Designing a Minibinder for a Bacterial Flagellar Hook-Length Control Protein

An extended stretch of protein chain poses two chemical problems for a binder: its backbone needs hydrogen-bond partners, and its nonpolar side chains need shelter from water. The site on this bacterial flagellar hook-length control protein combines such a stretch, rich in leucine, with a short helix and several charged residues.

Target sequence: MTTKTKLCILALTLLASHTAFAAGGKGMTWFKTGHANGVDSVSCTNTDGTKCDAYQGDTACSIKLPVLCINQDGAPGPVPSNSYNGWAKGNIGLSRAVRGDTMTSLADGNAICRGEFGPGYRMAEFHDGSGGWGWQAYGNIDGSSRFWVTTSDQSSNCWNK

Starting binder, 71 residues: DEELYEEAREALENAISIAKSAGVFNAELQIAQSPEIDSALERVVKELNKETDVDLKLYAYGDINHVFIFQ

Every structure and effect described here is computed, not measured. The binder's first strand pairs with the target's extended stretch, its first helix lies alongside, and its second and third strands meet the target helix and the loop after it. Each step mutates the running best, initially the starting binder.

Step 1. Glu3→Leu, Phe25→Tyr and Ile37→Lys together appear strongly detrimental to predicted binding. No reliable complex emerges. Binder Phe25, on the first strand, had nestled among target Ala16, His18, Arg96, Val98 and Ile112, where an added hydroxyl may fit poorly. Lys37 puts a charge where the second helix touched target Leu7, while Glu3 had no lasting contact. The three effects cannot be separated.

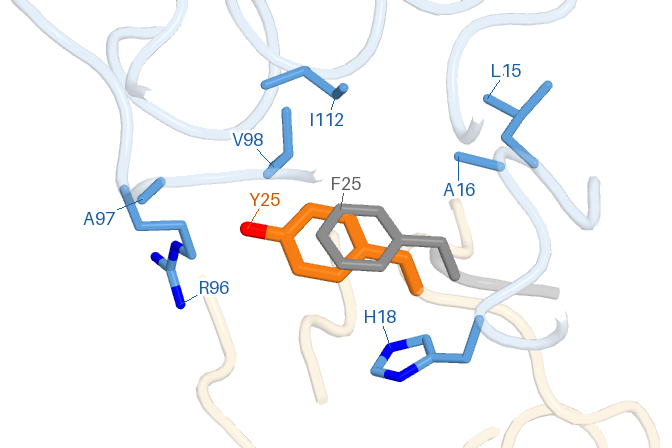
Phe25→Tyr near target Ala16, His18, Arg96, Val98 and Ile112, with the old side chain gray, the new one orange and the target's residues blue. Throughout, dashed lines are the polar contacts of just the one model drawn; some don't hold up in repeat predictions, and the text doesn't count them.

Step 2. With Phe25→Gly and Ala32→Glu, predicted target binding is diminished. Glycine gives up the ring's contacts, and backbone hydrogen bonds from position 25 and the neighboring binder Gly23 and Asn26 disappear. Glu32, at the strand's other end, still pairs with target Cys8. The visible damage thus centers on position 25, and the design is set aside.

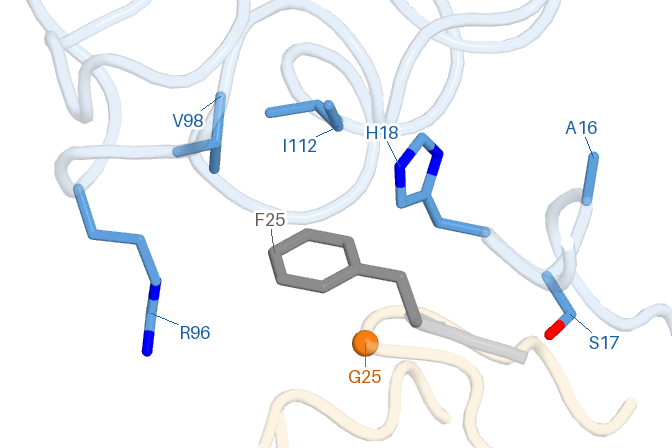
Phe25→Gly beside target Ala16, His18, Arg96, Val98 and Ile112.

Step 3. Computationally, the binder carrying Glu7→Gln and Gln71→Met compares unfavorably with the running best. In the first helix, Gln7 keeps its hold on target Leu7 but loses glutamate's hydrogen bonds to target Thr5 and the Lys6 backbone. Terminal Met71 only grazes target His18, and binder Asn26 and Phe68 slip off target Leu15. The lost polar contacts may account for the decline.

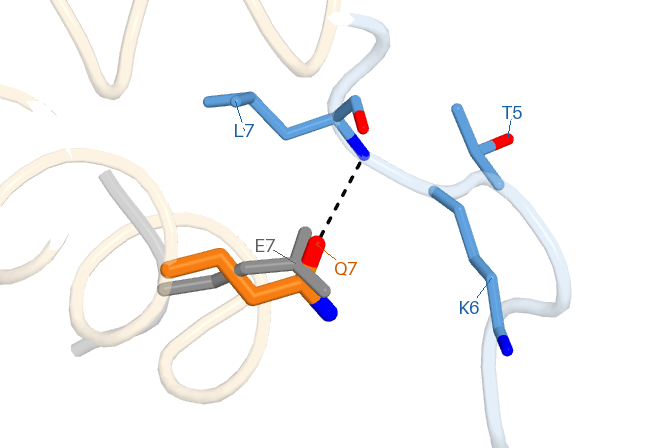
Glu7→Gln beside target Thr5, Lys6 and Leu7.

Step 4. Given Glu28→Tyr and Tyr59→Phe, the model expects greatly diminished binding. It finds no dependable pose. Binder Glu28, midway along the first strand, had formed a salt bridge with target Arg114. Binder Tyr59, on the second strand, had hydrogen-bonded to the backbone of target Gly115, Glu116 and Phe117, which phenylalanine's side chain cannot do. Either loss could be decisive.

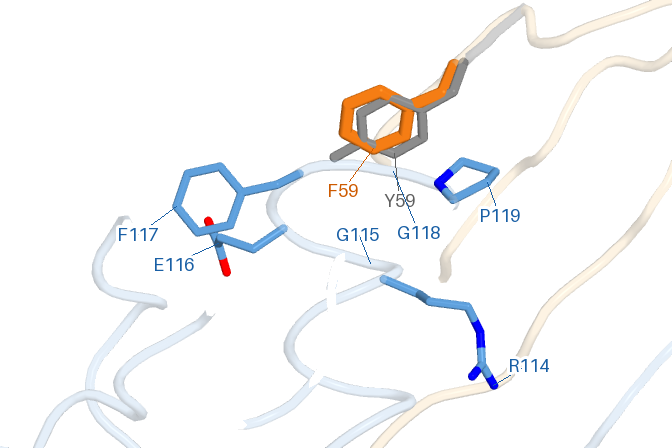
Tyr59→Phe against target Arg114 through Pro119.

Step 5. Glu28→Asp with Ile31→Glu appears highly detrimental to modelled binding. The complex becomes uncertain. Aspartate retains the charge but is one methylene shorter, and may fall short of target Arg114. Glu31 brings a carboxylate to a first-strand position that rested on target Leu7, where shielding a charge from water would probably be costly.

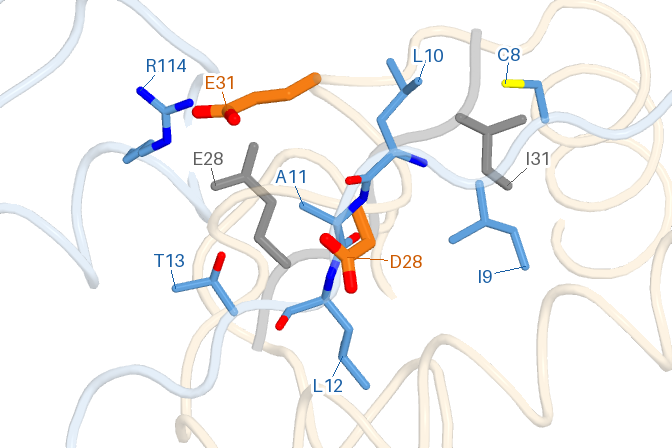
Glu28→Asp and Ile31→Glu, overlaid on the earlier pose, with target Cys8 through Thr13 and Arg114.

Step 6. In the mutant with Val24→Ala, Leu29→Ile and Ile31→Val, computed binding is diminished. Binder Ala24, in the loop before the first strand, still touches target Leu14, and Val31 still touches target Leu7. Ile29, however, shifts from target Leu12 to Ile9, and binder Ala15 also leaves Leu12. With backbone bonds to target Ala16 and His18 lost too, these conservative changes seem to loosen the fit.

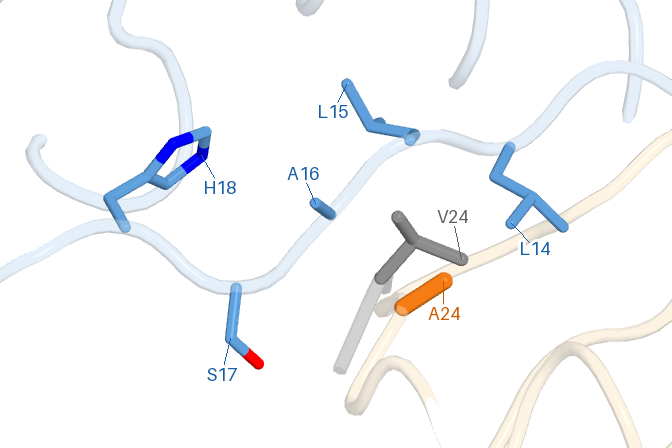
Val24→Ala beside target Leu14 through His18.

Step 7. Computationally, the binder carrying Glu28→Ala, Gln30→Arg and Ile64→Phe fares far worse than the running best. No convincing arrangement is found. Alanine cannot bridge to target Arg114, Arg30 adds positive charge opposite target Leu10 and Ala11, and third-strand Phe64 may crowd Leu10. Every replacement of Glu28 so far accompanies a steep decline, though always alongside other mutations.

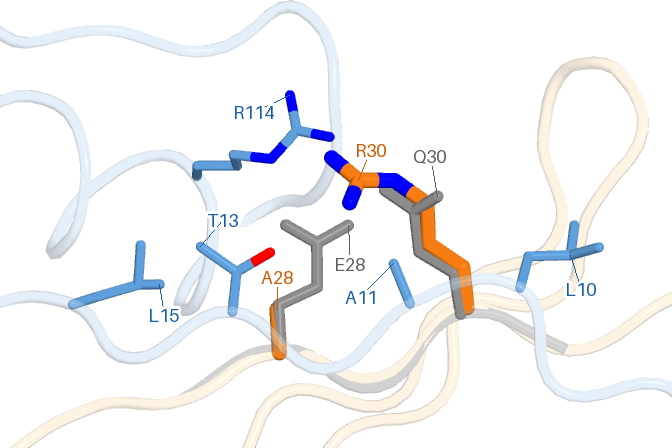
Gln30→Arg and Glu28→Ala, overlaid on the earlier pose, with target Leu10, Ala11, Thr13 and Arg114.

Step 8. Given Val24→Phe and Lys57→Gln, the expected binding is sharply diminished. The binder has no well-defined placement. Phenylalanine may be too large for valine's space against target Leu14. On the second strand, Gln57 removes a positive charge near target Arg96, which might help, but also forfeits the salt bridge to target Glu116.

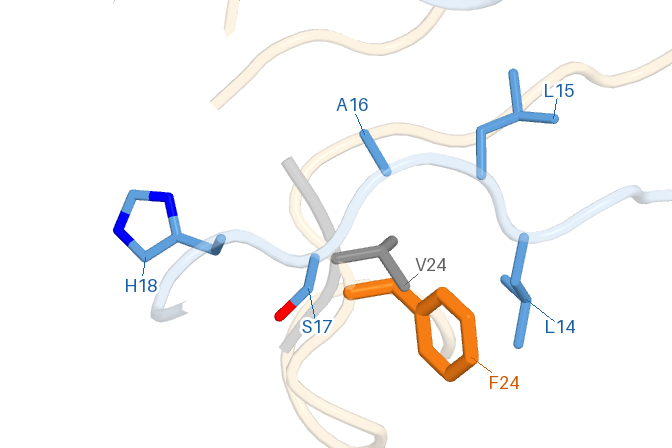
Val24→Phe, overlaid on the earlier pose, beside target Leu14 through His18.

Step 9. Phe25→Gly with Asn26→Ile appears strongly beneficial to predicted binding. Gly25 again surrenders the ring's contacts. Ile26 loses asparagine's hydrogen bonds to the backbone of target Ala16 and Ala111, but keeps its strand pairing and lodges between target Leu15 and Ile112. Binder Ile18 also gains target Leu14. Since Gly25 accompanied a decline in step 2, the likelier source of the gain is a nonpolar side chain at 26, where the target's strand and helix meet. This design becomes the running best.

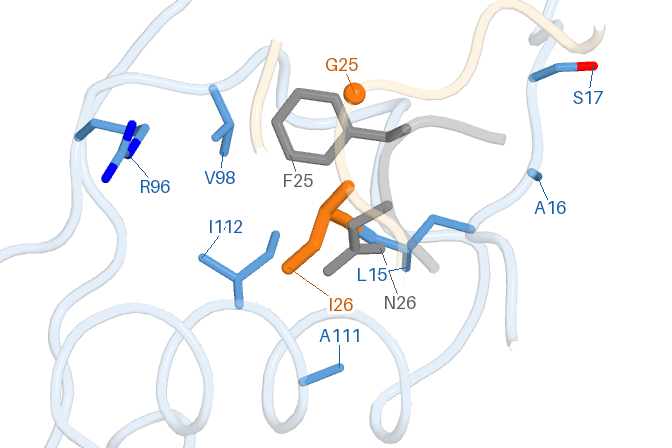
Asn26→Ile and Phe25→Gly near target Leu15, Ala16, Ala111 and Ile112.

Step 10. With Ala8→Trp, Ile18→Phe and Val24→Tyr, predicted target binding is greatly diminished. No credible pose remains. In the first helix, Ala8 had just brushed target Leu7, and Ile18 had covered target Leu12 and Leu14. Binder Val24 had touched target Leu14, Leu15 and Ser17. Three aromatic rings probably overfill this face, echoing the result with Phe24.

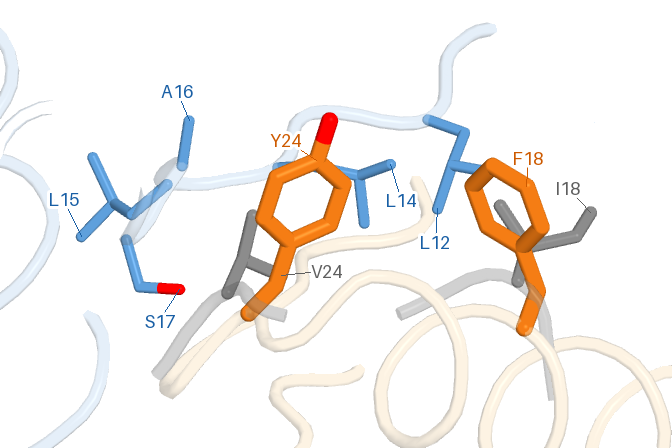
Val24→Tyr and Ile18→Phe near target Leu12 and Leu14 through Ser17.

Step 11. Computationally, the binder carrying Ile26→Tyr and Ile31→Phe compares very unfavorably with the running best. Its position on the target is unresolved. Both isoleucines lie on the paired strand, one against target Leu15 and Ile112, the other against target Leu7. Larger, rigid rings may hold the two backbones too far apart to hydrogen-bond.

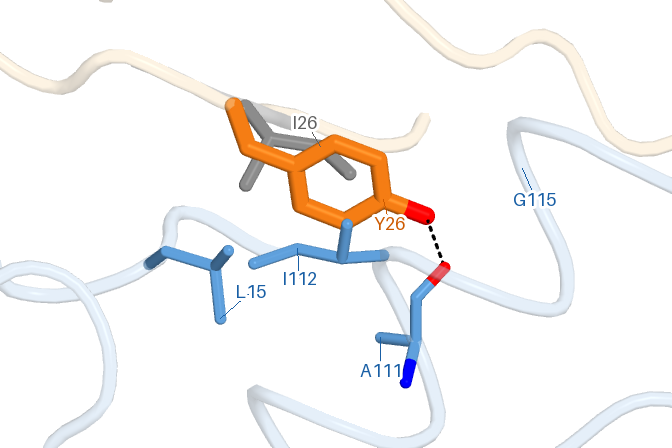
Ile26→Tyr among target Leu15, Ala111, Ile112 and Gly115.

Step 12. Given Glu7→Pro, Leu29→Ala and Tyr59→Leu, the model anticipates much weaker binding. It settles on no trustworthy complex. Proline can disrupt the first helix and cannot reproduce glutamate's hydrogen bond to target Thr5. Ala29 offers little to target Leu12, and Leu59 lacks both the ring and the hydroxyl that engaged the end of the target helix. Any of these could contribute.

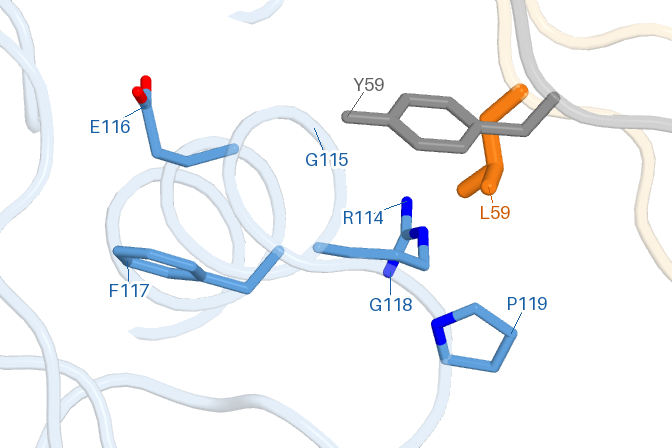
Tyr59→Leu against target Arg114 through Pro119.

Step 13. Lys46→Glu, Asn65→Ala and His66→Tyr together appear beneficial to computed binding. Positions 46, in the second helix, and 65, in the third strand, have no persistent target contact before or after. Tyr66 reaches target Pro119, which histidine no longer touched in the running best, and aromatic rings generally stack well on proline. Binder Glu3 gains a salt bridge to target Lys4 and binder Gly23 regains its bond to target His18, although binder Glu7 leaves target Thr5. Tyr66 is a plausible but unproven cause, and all three mutations carry forward.

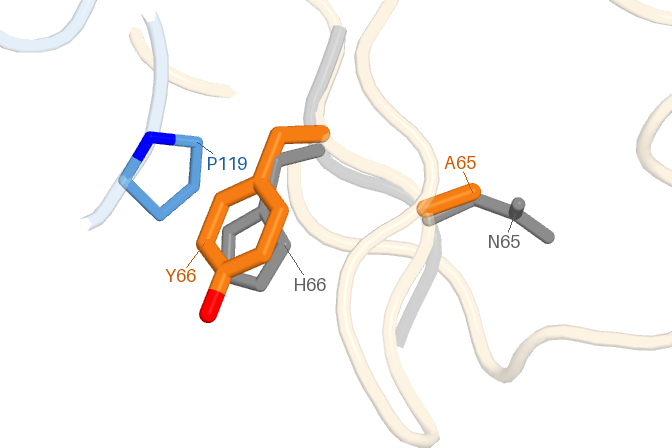
His66→Tyr and Asn65→Ala, with target Pro119.

Step 14. In the mutant with Ala32→Glu and Arg43→Lys, predicted binding is preserved. Glu32 loses alanine's packing against target Cys8 and Leu10 but retains the backbone hydrogen bond to Cys8, which may be what matters here. Position 43, in the second helix, stays clear of the interface. This tolerance suggests that Gly25, beside Asn26, was the liability in step 2. The running best is unchanged.

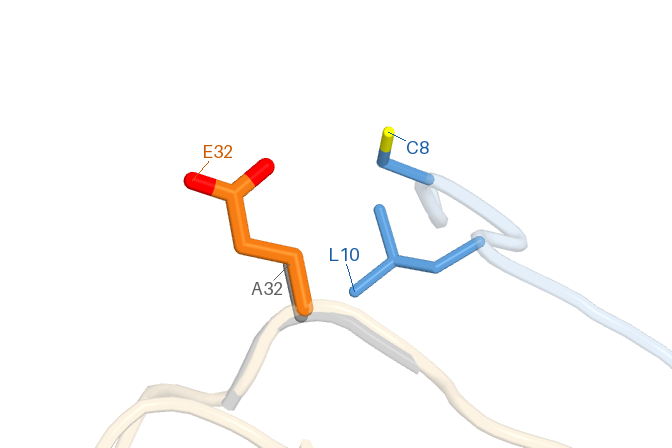
Ala32→Glu beside target Cys8 and Leu10.

Step 15. Computationally, the binder carrying Ile18→Leu and Gln30→Leu binds comparably to the running best. Leu18 keeps target Leu12 while releasing Leu14. Leu30 loses side-chain contact with target Ala11 but maintains the backbone bonds to target Leu10 and Ala11. Both positions seem to accept a substitute of similar size, though neither mutation is kept.

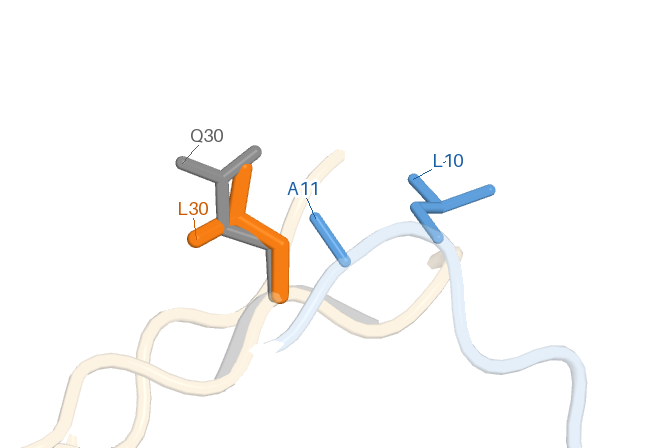
Gln30→Leu beside target Leu10 and Ala11.

Step 16. Given Gly25→Phe and Ile69→Leu, the model expects essentially unaltered binding. The restored ring again meets target Ala16, His18, Arg96, Val98 and Ile112, but glycine's backbone bond to target Leu15 is lost, as is binder Ala15's contact with target Leu12. Third-strand position 69 has no lasting contact either way. Position 25 apparently accepts either residue beside Ile26, which strengthens the case for Ile26 in step 9. The running best stands.

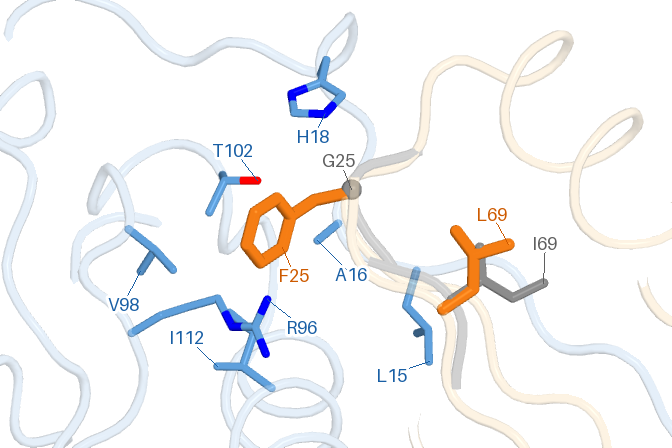
Gly25→Phe and Ile69→Leu, with target Ala16, His18, Arg96, Val98 and Ile112.

Step 17. Ile26→Leu with Phe68→Met appears strongly detrimental to predicted binding. Leu26 keeps target Leu15 and Ala111 and adds Ile112. On the third strand, Met68 stays on target Gly115 but loses the ring's contact with target Arg114. Such modest changes do not explain so large a decline. Isoleucine's strand-favoring branched shape or phenylalanine's flat face may matter.

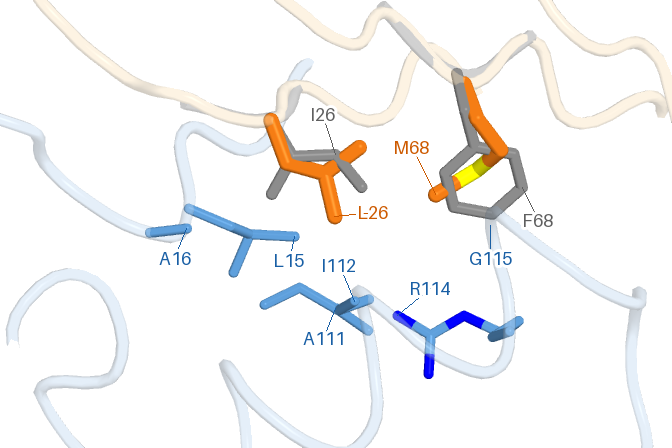
Ile26→Leu and Phe68→Met near target Leu15, Ala111, Ile112, Arg114 and Gly115.

Step 18. With Glu6→Lys, Ala32→Glu and Ser39→Lys, modelled target binding is greatly diminished. The binder cannot be placed with assurance. Glu32 was tolerated in step 14, which casts suspicion on the lysines, yet helical positions 6 and 39 had no stable target contact. The contacts offer no explanation, although added positive charge could be unwelcome near the site's lysines and arginines.

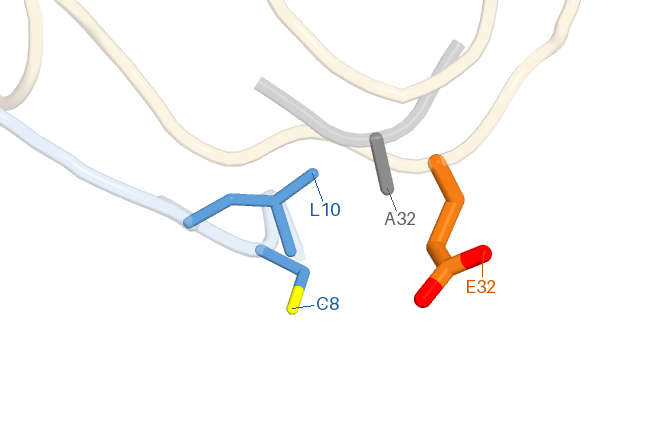
Ala32→Glu, overlaid on the earlier pose, beside target Cys8 and Leu10.

Step 19. Computationally, the binder carrying Ala27→Tyr and Phe68→Ala falls far below the running best. No firm pose is obtained. Binder Ala27 had only skimmed target Leu12, Thr13 and Leu14, and tyrosine may not fit there on the paired strand. Ala68 removes the ring that lay over target Arg114 and Gly115, a loss shared with step 17.

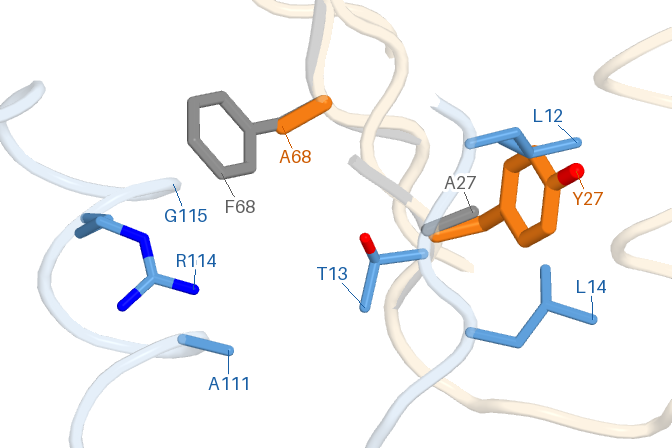
Ala27→Tyr and Phe68→Ala, overlaid on the earlier pose, with target Leu12 through Leu14, Arg114 and Gly115.

The best design is that of step 13, which carries Phe25→Gly, Asn26→Ile, Lys46→Glu, Asn65→Ala and His66→Tyr. It is predicted to bind far better than the starting binder, with a confidently modelled interface.

Final binder: DEELYEEAREALENAISIAKSAGVGIAELQIAQSPEIDSALERVVEELNKETDVDLKLYAYGDIAYVFIFQ

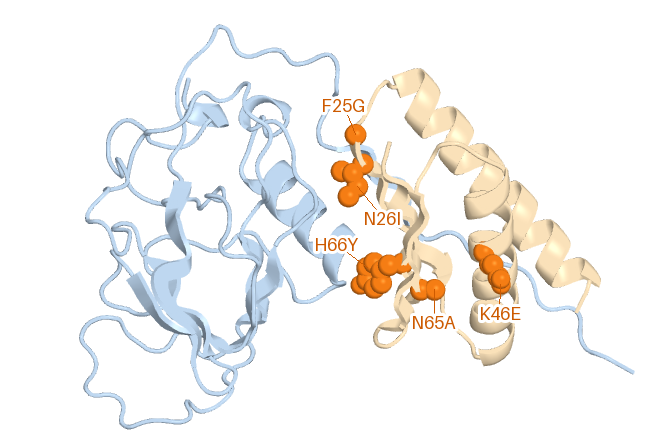
The final complex, with the target pale blue, the binder pale orange and the side chains that differ from the start as orange spheres.

For this target, the predictions favor a binder whose residues 23 to 32 pair backbone to backbone along target Cys8 through His18. The best-supported side-chain choice is isoleucine at binder position 26, between target Leu15 and the helix. Aliphatic residues at binder positions 18, 24, 29 and 31 cover target Leu7, Leu12 and Leu14. There is some latitude for glycine or phenylalanine at 25 when Ile26 is present, for leucine at 18 and 30, and for glutamate at 32.

Around the target helix, the predictions favor binder Glu28 opposite target Arg114, Lys57 opposite target Glu116, and Tyr59 hydrogen-bonding to the exposed backbone. They also favor aromatic rings at binder position 68, over target Arg114 and Gly115, and probably at 66, against target Pro119. At the far end, binder Glu7 suits the backbone around target Leu7.

The predictions disfavor shortening or neutralizing Glu28, replacing Tyr59 or Phe68, placing a charge at 31, adding lysines to the binder's helices, and introducing rings at 18, 24, 26, 27 or 31. Because these mutations come in groups, each individual preference remains an inference.